The target is a bacterial Rrf2 family transcriptional regulator.

Target sequence: MKLTTKGRYGLRLMLELARHYGQGPVLVDRIAQNQALSPHYVHVLVTPLKTAGLVRSLRGPNGGYELAKPPAEITAFDIIQALEGDISLVQCTDDHALCQRAGHCVSQSLWAKIDAAVEEILQTRTLDTLLHEQLQHEQEHPLMFHI

Starting minibinder sequence: GPVDFSLEDFMRFMARAKELAAKHGGDEDEGEEVAVRFFAYLERNGASNQTKRNFIRRVVEDPNSIDLVSFIRELLDFARELKQ

Folding the sequences together gives this model.
């Protein structure tokens, strides 16, 4: 599996929203600035996340984006599937028509096992656990922020 | 303010960058990364909406637009000139 540009930036965006969960929505321009993205790409990332019910928008001068549910209820799998769609390593494990020549595939069961392992890892990691790991890593590897 | 650079304009640019990348030995994701990085750079350096729109016109709306290799080289050269 290869994580795309959208998947990488989308996960970073979700972590930023998780940091502010319960503190009101985050303005598009602040997300764009903090993630070093254009505001237009923030909208590109948020659209599928809203459709999946992971993010909601709020209108008005103090509007922006926020998580639609608690970080502990959002898995890494939810995020990646919303942004990437089907993440199978080999298409023939998901579509037998594409695998008609797959009688010559060395090991369909190997790729299926790998896909299942990737899914299991992603399903067991919540946005909350990812945020806590990020914060712990920052403490163990401090950077100069205000010296 | 001036006529805006819309989300639709950005998406057309990104679609074109992805198409060019795929045609010239890359993949669509590399084209998306180029588009993302270029416009993040433009925003960080305060590029006007007119500048962004003129660039999109050259890349998206010109049927004889430059190929991806030339496009990437021009973007990298432009970025290096701004850093100096």
């Amino acid at each position: 599996m290869k994580l795309t540009t959208k998947g990488r930036y989308g996960l970073r965006l979700m972590l930023e929203l998780a940091r502010h969960y319960g503190q009101g929505p985050v303005l598009v321009d602040r997300i764009a600035q903090n993630q070093a993205l254009s505001p237009h790409y923030v909208h590109v990332l948020v659209t599928p996340l809203k459709t999946a019910g992971l993010v909601r928008s709020l209108r008005g001068p103090n509007g922006g984006y926020e998580l639609a549910k608690p970080p502990a209820e959002i898995t890494a799998f939810d995020i990646i599937q919303a942004l990437e769609g089907d993440i199978s390593l080999v298409q023939c494990t998901d579509d037998h028509a594409l695998c008609q020549r797959a009688g010559h595939c060395v090991s369909q069961s190997l790729w299926a096992k790998i896909d299942a392992a990737v899914e299991e890892i992603l399903q067991t990691r919540t946005l909350d656990t990812l945020l806590h790991e990020q914060l712990q890593h920052e403490q163990e590897h401090p950077l100069m922020f205000h010296i | 303010g001036p006529v805006d650079f819309s989300l639709e304009d950005f998406m057309r640019f990104m679609a074109r960058a992805k198409e060019l990348a795929a045609k010239h030995g890359g993949d669509e994701d590399e084209g998306e990364e180029v588009a993302v990085r270029f416009f993040a750079y433009l925003e960080r350096n305060g590029a006007s909406n007119q500048t962004k729109r003129n660039f999109i016109r050259r890349v998206v709306e010109d049927p004889n637009s430059i190929d991806l290799v030339s496009f990437i080289r021009e973007l990298l050269d432009f970025a290096r000139e701004l850093k100096q």

All structures and binding outcomes described here are computed predictions, and none has been measured in an experiment.

## Step 1: D9E

Q: The starting sequence is the first working design. What happens when D9E lengthens an acidic side chain in its first helix?

A: Predicted binding is essentially unchanged. Neither aspartate nor glutamate makes a lasting contact with the target here, and the swap preserves the negative charge, so the interface probably sees little difference. The working design keeps D9.

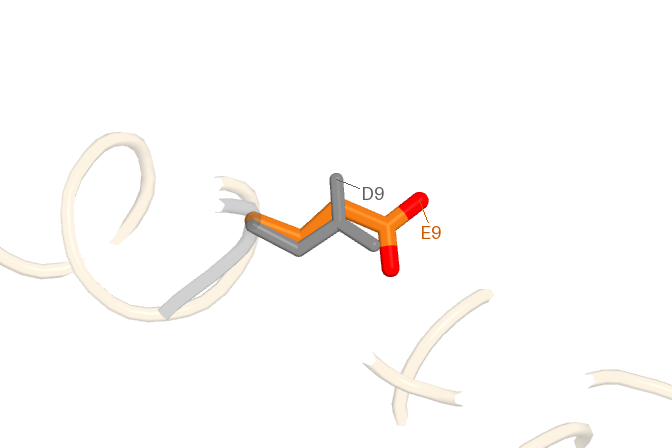
D9E, with the old side chain in gray and the new in orange; target residues, blue in the close-ups, are too distant to appear here. These views use one predicted model apiece and draw its polar contacts as dashes; the discussion ignores those that don't recur across predictions.

## Step 2: R37Y

Q: How does the binder respond to R37Y, which puts an aromatic ring in its second helix?

A: The variant is a poorer predicted binder. R37 only grazes target Y9, yet with tyrosine in its place the binder has no reliable modelled position on the target. So light a contact does not explain the loss, though a rigid ring may be harder to accommodate than a flexible arginine. R37 stays.

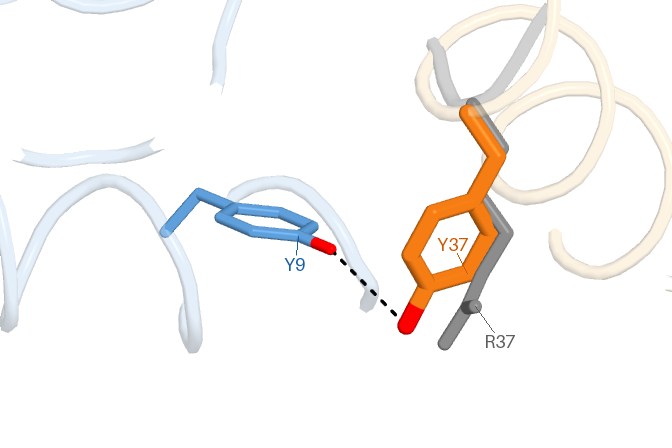
R37Y beside target Y9.

## Step 3: S6V

Q: S6V makes a residue in the binder's opening loop hydrophobic. What is the effect?

A: The swap is predicted to be neutral. Serine brushes target H40 and valine rests against it more fully, but neighboring binder residue F5 loses its own contact with H40. One contact seems to be traded for another, and the swap is not kept.

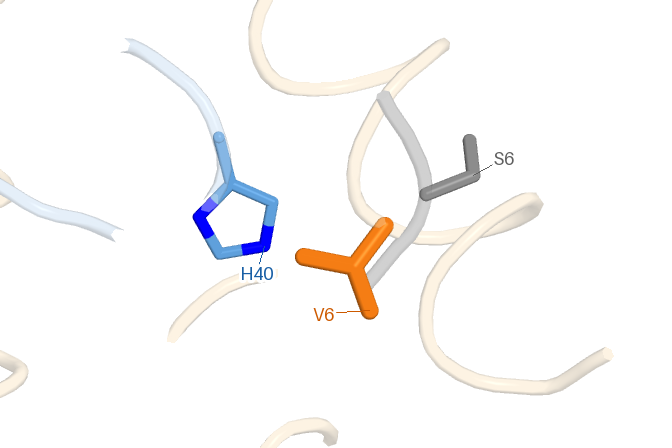
S6V beside target H40.

## Step 4: E32R

Q: What follows from reversing a charge in the binder's second helix with E32R?

A: Predicted binding is greatly reduced. E32 lies against target T5 and Y41 and forms a hydrogen bond with Y41, whereas the arginine variant cannot be placed with confidence. A carboxylate is a good acceptor for a tyrosine hydroxyl. Arginine is longer, positive and a hydrogen bond donor, so it probably cannot fill that role. E32 remains.

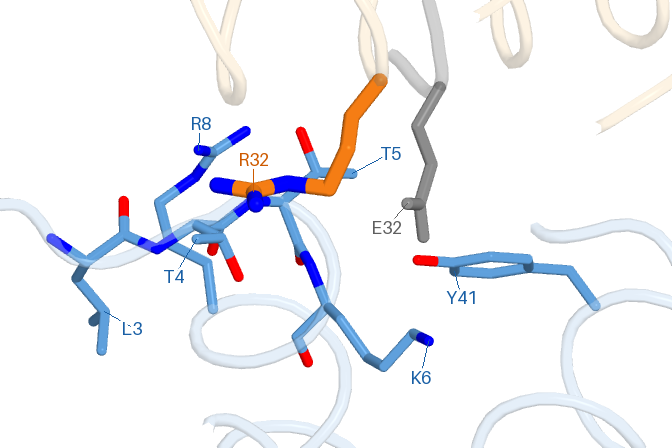
E32R among target L3, T4, T5, K6, R8 and Y41.

## Step 5: F10Y

Q: F10Y adds a hydroxyl to a ring in the binder's first helix. How does it fare?

A: The variant is predicted to bind about as well as the working design. Both rings sit against target H40, Y41 and V44, which suggests that the shared aromatic surface does the work. Elsewhere, binder R37 comes near the likewise positive target R8, with no evident net cost. F10 is retained.

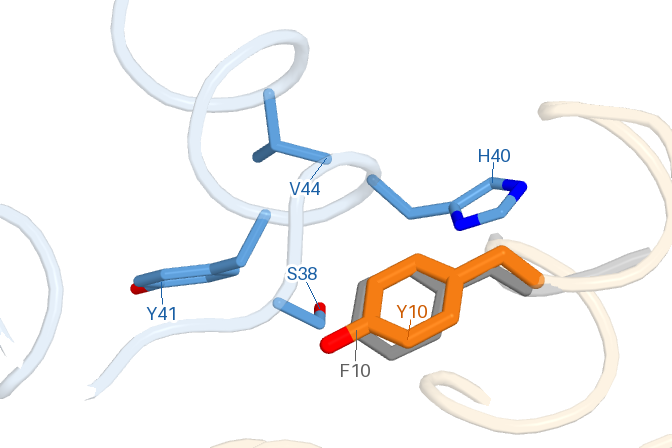
F10Y with target S38, H40, Y41 and V44.

## Step 6: D29N

Q: What does D29N do, keeping the shape of a side chain in the binder's second helix while removing its charge?

A: It is predicted to destabilize the complex. D29 nestles against target T4 and T5 and hydrogen bonds to both the backbone and side chain of T5. Asparagine keeps those bonds and the T4 contact, and adds a backbone hydrogen bond to T5, but fits less closely against that residue. Binder R37 also approaches target R8.

Since the hydrogen bonds survive, the loss may come from the looser fit or from removing a negative charge near a positive part of the target. D29 stays.

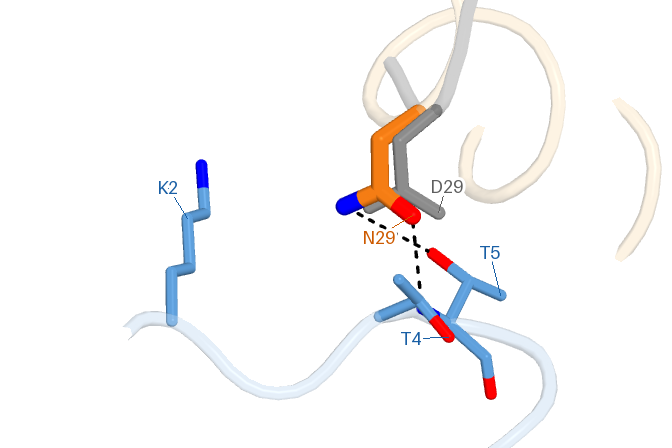
D29N with target K2, T4 and T5.

## Step 7: D29H

Q: And if the same binder position takes a ring, through D29H?

A: This variant is predicted to bind far more weakly. The aspartate's network with target T4 and T5 gives way to a complex with no dependable arrangement. Histidine is mostly uncharged, like asparagine, but is also bulkier, which could explain the larger penalty. The swap is discarded.

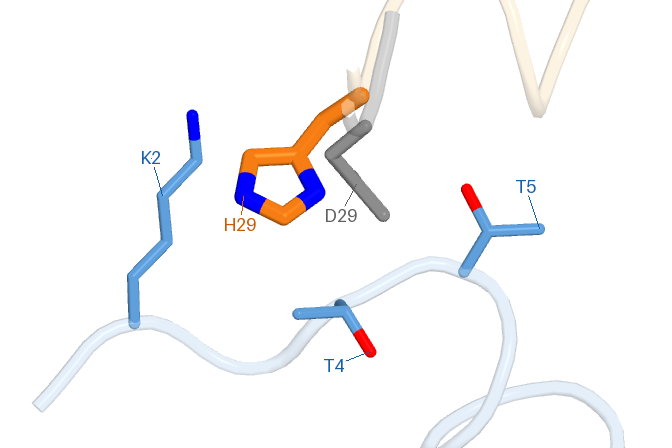
D29H with target K2, T4 and T5.

## Step 8: E32L

Q: E32L places a hydrophobic binder side chain near target Y41. What is the result?

A: The swap is predicted to be strongly deleterious. Glutamate touches target T5 and Y41 and hydrogen bonds to the latter, while leucine yields no trustworthy binding geometry. Both leucine and arginine lack a side-chain acceptor, so the bond to Y41 is a plausible common reason for their losses. The working design keeps E32.

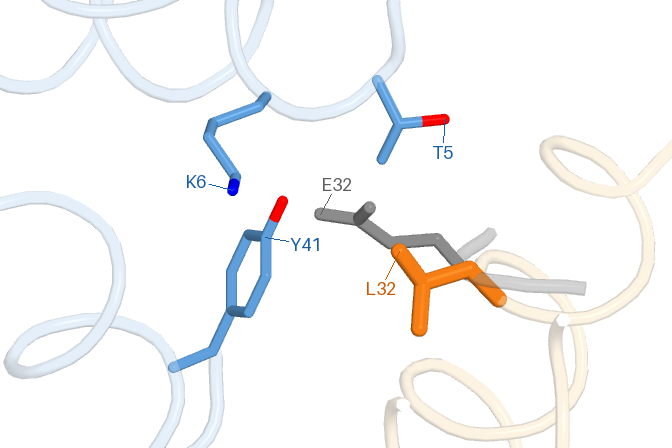
E32L with target T5, K6 and Y41.

## Step 9: A40M

Q: How does A40M, a longer side chain farther along the binder's second helix, affect the complex?

A: Predicted binding is reduced. The alanine methyl group meets target L37, and with methionine the binder's placement becomes uncertain. Methionine suits a leucine neighbor chemically, so the likelier problem is space: the helix may run too close to the target to fit it. A40 remains.

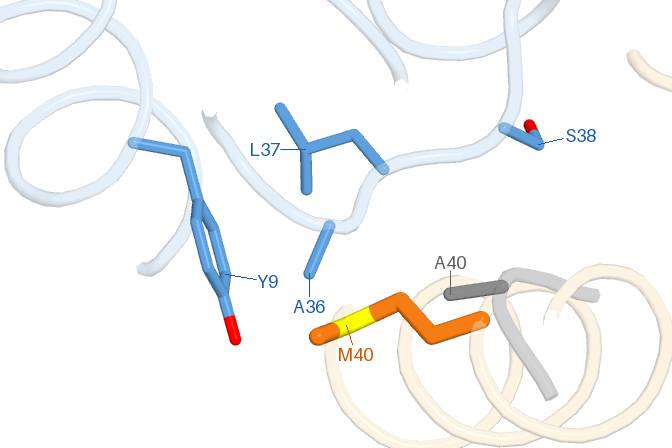
A40M with target Y9, A36, L37 and S38.

## Step 10: R73Q

Q: R73Q removes a positive charge from the binder's fourth helix. What comes of it?

A: The variant is a better predicted binder. Neither arginine nor glutamine touches the target consistently, so contacts do not account for the gain. Less positive charge might suit a target that presents K2, K6 and R8, or the swap might act through the binder's own fold. R73Q joins the working design.

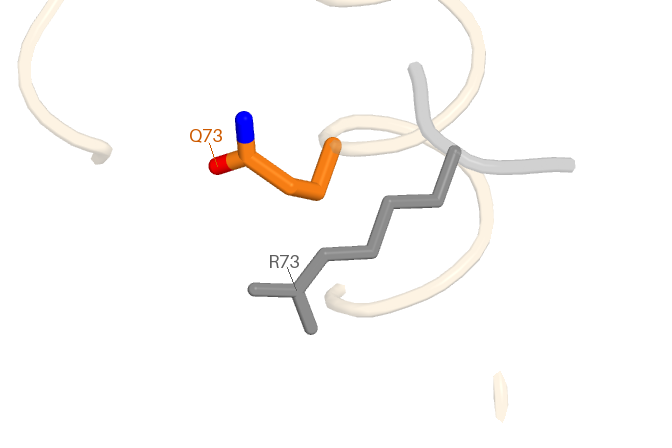
R73Q, with no target residue near enough to draw.

## Step 11: D27E

Q: With Q73 in place, what happens when D27E extends an acidic side chain in the loop before the binder's second helix?

A: The variant is predicted to bind more weakly. Both residues form a salt bridge with target K2, so that contact leaves the result unexplained. The shorter aspartate may better suit the shape of the loop leading to binder D29. D27 is retained.

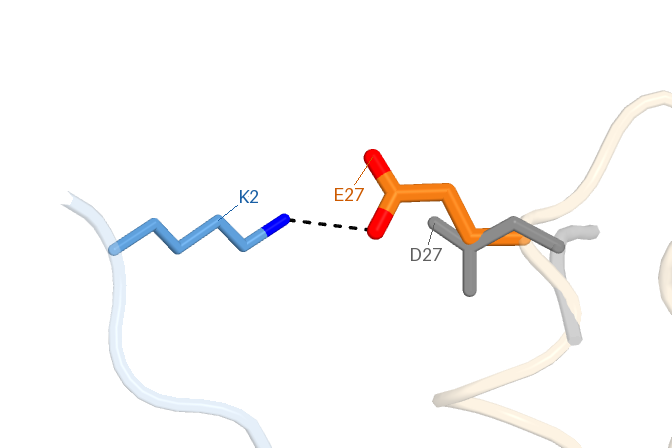
D27E beside target K2.

## Step 12: R58D

Q: What is the effect of R58D, a charge reversal in the binder's third helix?

A: In this working design, it is predicted to be deleterious. Position 58 has no persistent contact with the target as either arginine or aspartate. Any effect is presumably indirect and may depend on the surrounding binder sequence. The swap is not carried forward from this step.

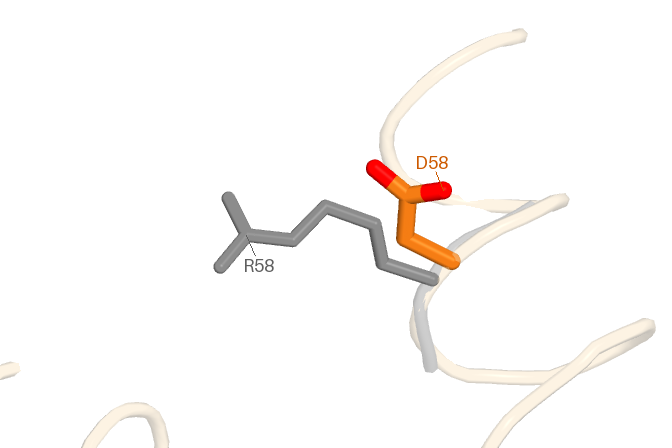
R58D, with no target residue within drawing distance.

## Step 13: K52A

Q: Also in the binder's third helix, K52A shortens a lysine to alanine. How does that compare?

A: Predicted binding is improved. Neither residue engages the target steadily, but the interface shifts elsewhere: binder F39 gains a contact with target H40 as binder F5 loses one. Alanine favors helices and removes another positive charge, and either property could contribute. The working design now carries K52A and R73Q.

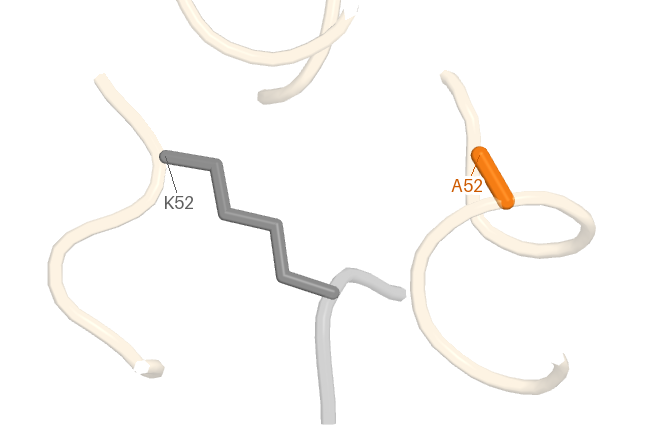
K52A, with no target residue close enough to show.

## Step 14: V36L

Q: V36L adds one carbon to a hydrophobic residue in the binder's second helix. What does that do?

A: It is predicted to destabilize the complex severely. V36 fits against target Y9 and Y41, whereas the leucine variant finds no convincing bound position. The space by these tyrosines probably suits a compact side chain, and leucine's longer reach could also disturb the nearby bonds of binder E32 and E33. V36 stays.

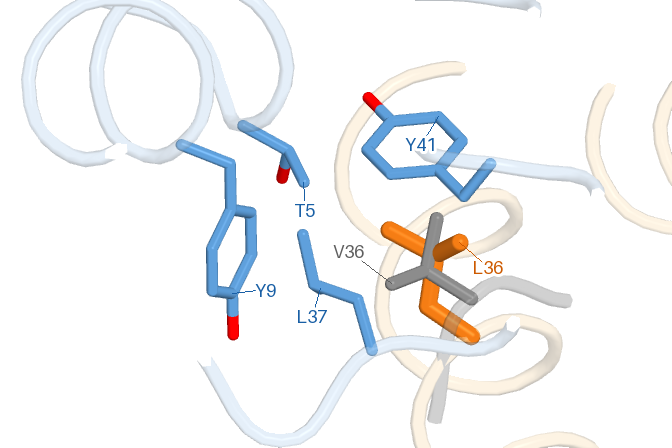
V36L with target T5, Y9, L37 and Y41.

## Step 15: M14L

Q: How does M14L, an exchange of hydrophobic residues in the binder's first helix, turn out?

A: The variant is a poorer predicted binder. M14 lies against target Y41 and V44 in the starting design, but only skims Y41 in the current one. Leucine has no regular target contact, perhaps because its branched chain reaches less far. The swap is dropped.

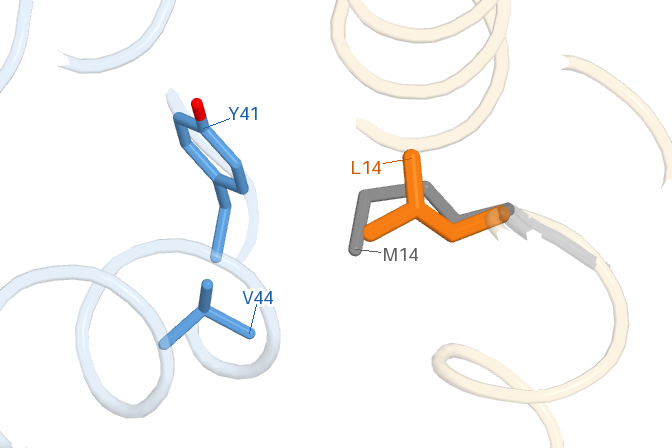
M14L with target Y41 and V44.

## Step 16: M11W

Q: What happens when M11W brings a large aromatic side chain into the same binder helix?

A: Predicted binding is reduced. Methionine just reaches target V44, and tryptophan makes fuller contact with it, so the contacts alone do not explain the decline. The bulky ring may carry a cost in strain or exposed hydrophobic surface that outweighs the added contact. M11 remains.

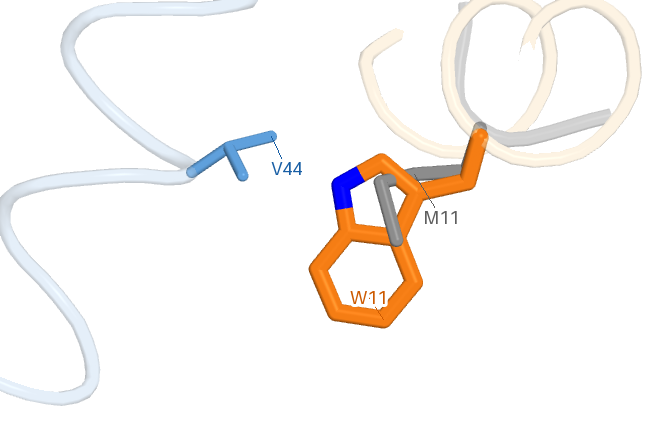
M11W beside target V44.

## Step 17: M14V

Q: Back at binder position 14, what is the outcome of M14V?

A: The swap is predicted to be deleterious. Valine loses methionine's light touch on target Y41, and the changes extend to the second helix. Binder E32 no longer rests against target Y41, binder E33 loses its hydrogen bond to target T5, and binder V36 parts from target Y9. Together with M14L, this suggests that a long, unbranched side chain helps keep the two helices seated. M14 is kept.

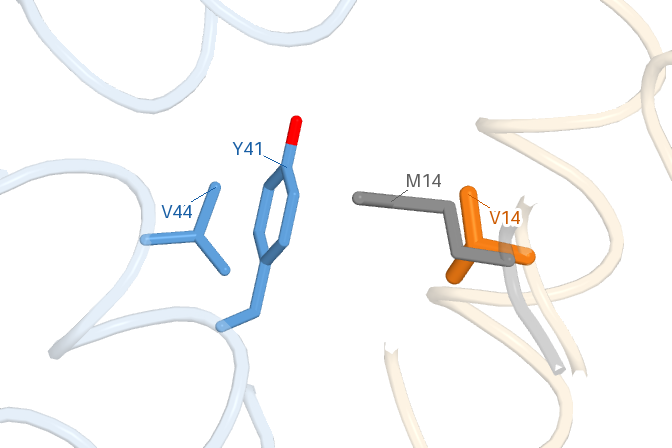
M14V with target Y41 and V44.

## Step 18: D29H

Q: How does D29H fare now that the binder carries K52A and R73Q?

A: Predicted binding is again greatly reduced. Aspartate still contacts target T4 and hydrogen bonds to the backbone and side chain of target T5, while the histidine variant has no well-defined placement. The apparent need for a small, negative side chain holds in both backgrounds, and D29 stays.

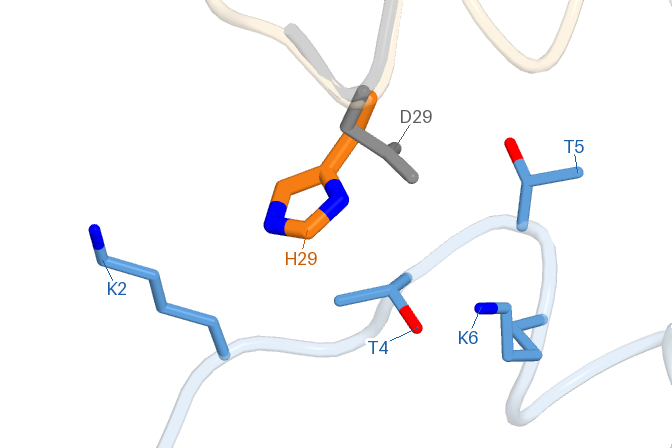
D29H with target K2, T4, T5 and K6.

## Step 19: R58D

Q: What does R58D do in the binder that carries both K52A and R73Q?

A: This time the variant is predicted to bind more tightly. Position 58 still makes no sustained target contact before or after the swap, but the interface adjusts. Binder D29 gains a salt bridge with target R8, and binder E33 and F39 settle against target Y9 and S38, respectively. In exchange, binder L7, F10 and E32 lose close contacts with target H43, V44 and Y41, respectively, although E32 keeps its hydrogen bond.

The only sequence difference from step 12 is K52A, so the effect of R58D may depend on that swap, perhaps through the charge of the third helix. Variation between predictions could also contribute. R58D joins the working design.

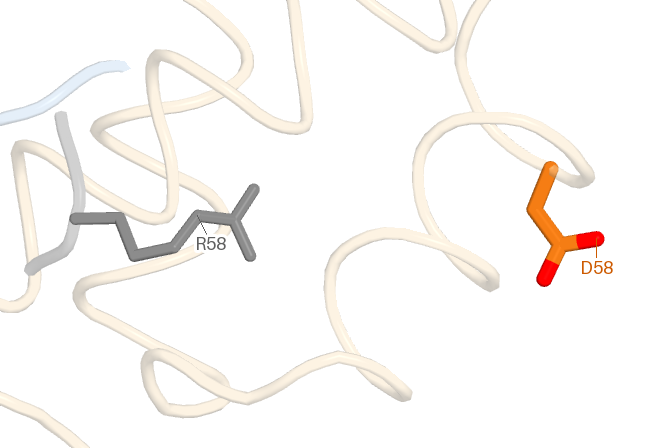
R58D, with no target residue near enough to appear.

## The resulting design

The best design overall combines K52A, R58D and R73Q. It is a far better predicted binder than the starting sequence, and its interface is modelled with confidence.

Final sequence: GPVDFSLEDFMRFMARAKELAAKHGGDEDEGEEVAVRFFAYLERNGASNQTARNFIRDVVEDPNSIDLVSFIQELLDFARELKQ

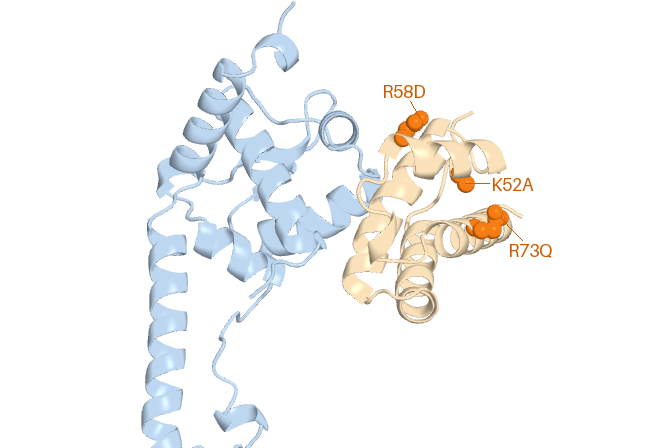
The whole final complex, with the target in pale blue, the binder in pale orange and the side chains changed by K52A, R58D and R73Q as orange spheres.

## What this target wants from a binder

The predictions favor an acidic cluster on the binder's second helix. D29 hydrogen bonds to target T5 and pairs with target R8, E32 hydrogen bonds to target Y41, and E33 engages target T5, R8 and Y9. Every replacement tried at 29 or 32 reduces predicted binding, while the case for E33 rests on its modelled contacts alone.

Farther along that helix, compact hydrophobic residues are favored: V36 against target Y41 and A40 against target L37. Binder F39 and E43 meet target S38, and binder R44 bonds to the backbone of target A32 and L37, though these three binder positions are untested.

In the binder's first helix, position 10 accepts phenylalanine or tyrosine against target H40 and Y41, with L7 and the preceding loop backbone also holding H40. Methionine is preferred to the alternatives tried at binder positions 11 and 14, as are aspartate at 27 and arginine at 37.

Away from the interface, the predictions lean toward less positive charge on the binder, although R58D helps in only one of its two backgrounds. They argue most clearly against losing the acids at 29 and 32, enlarging the side chains at 36 and 40, and shortening the one at 14.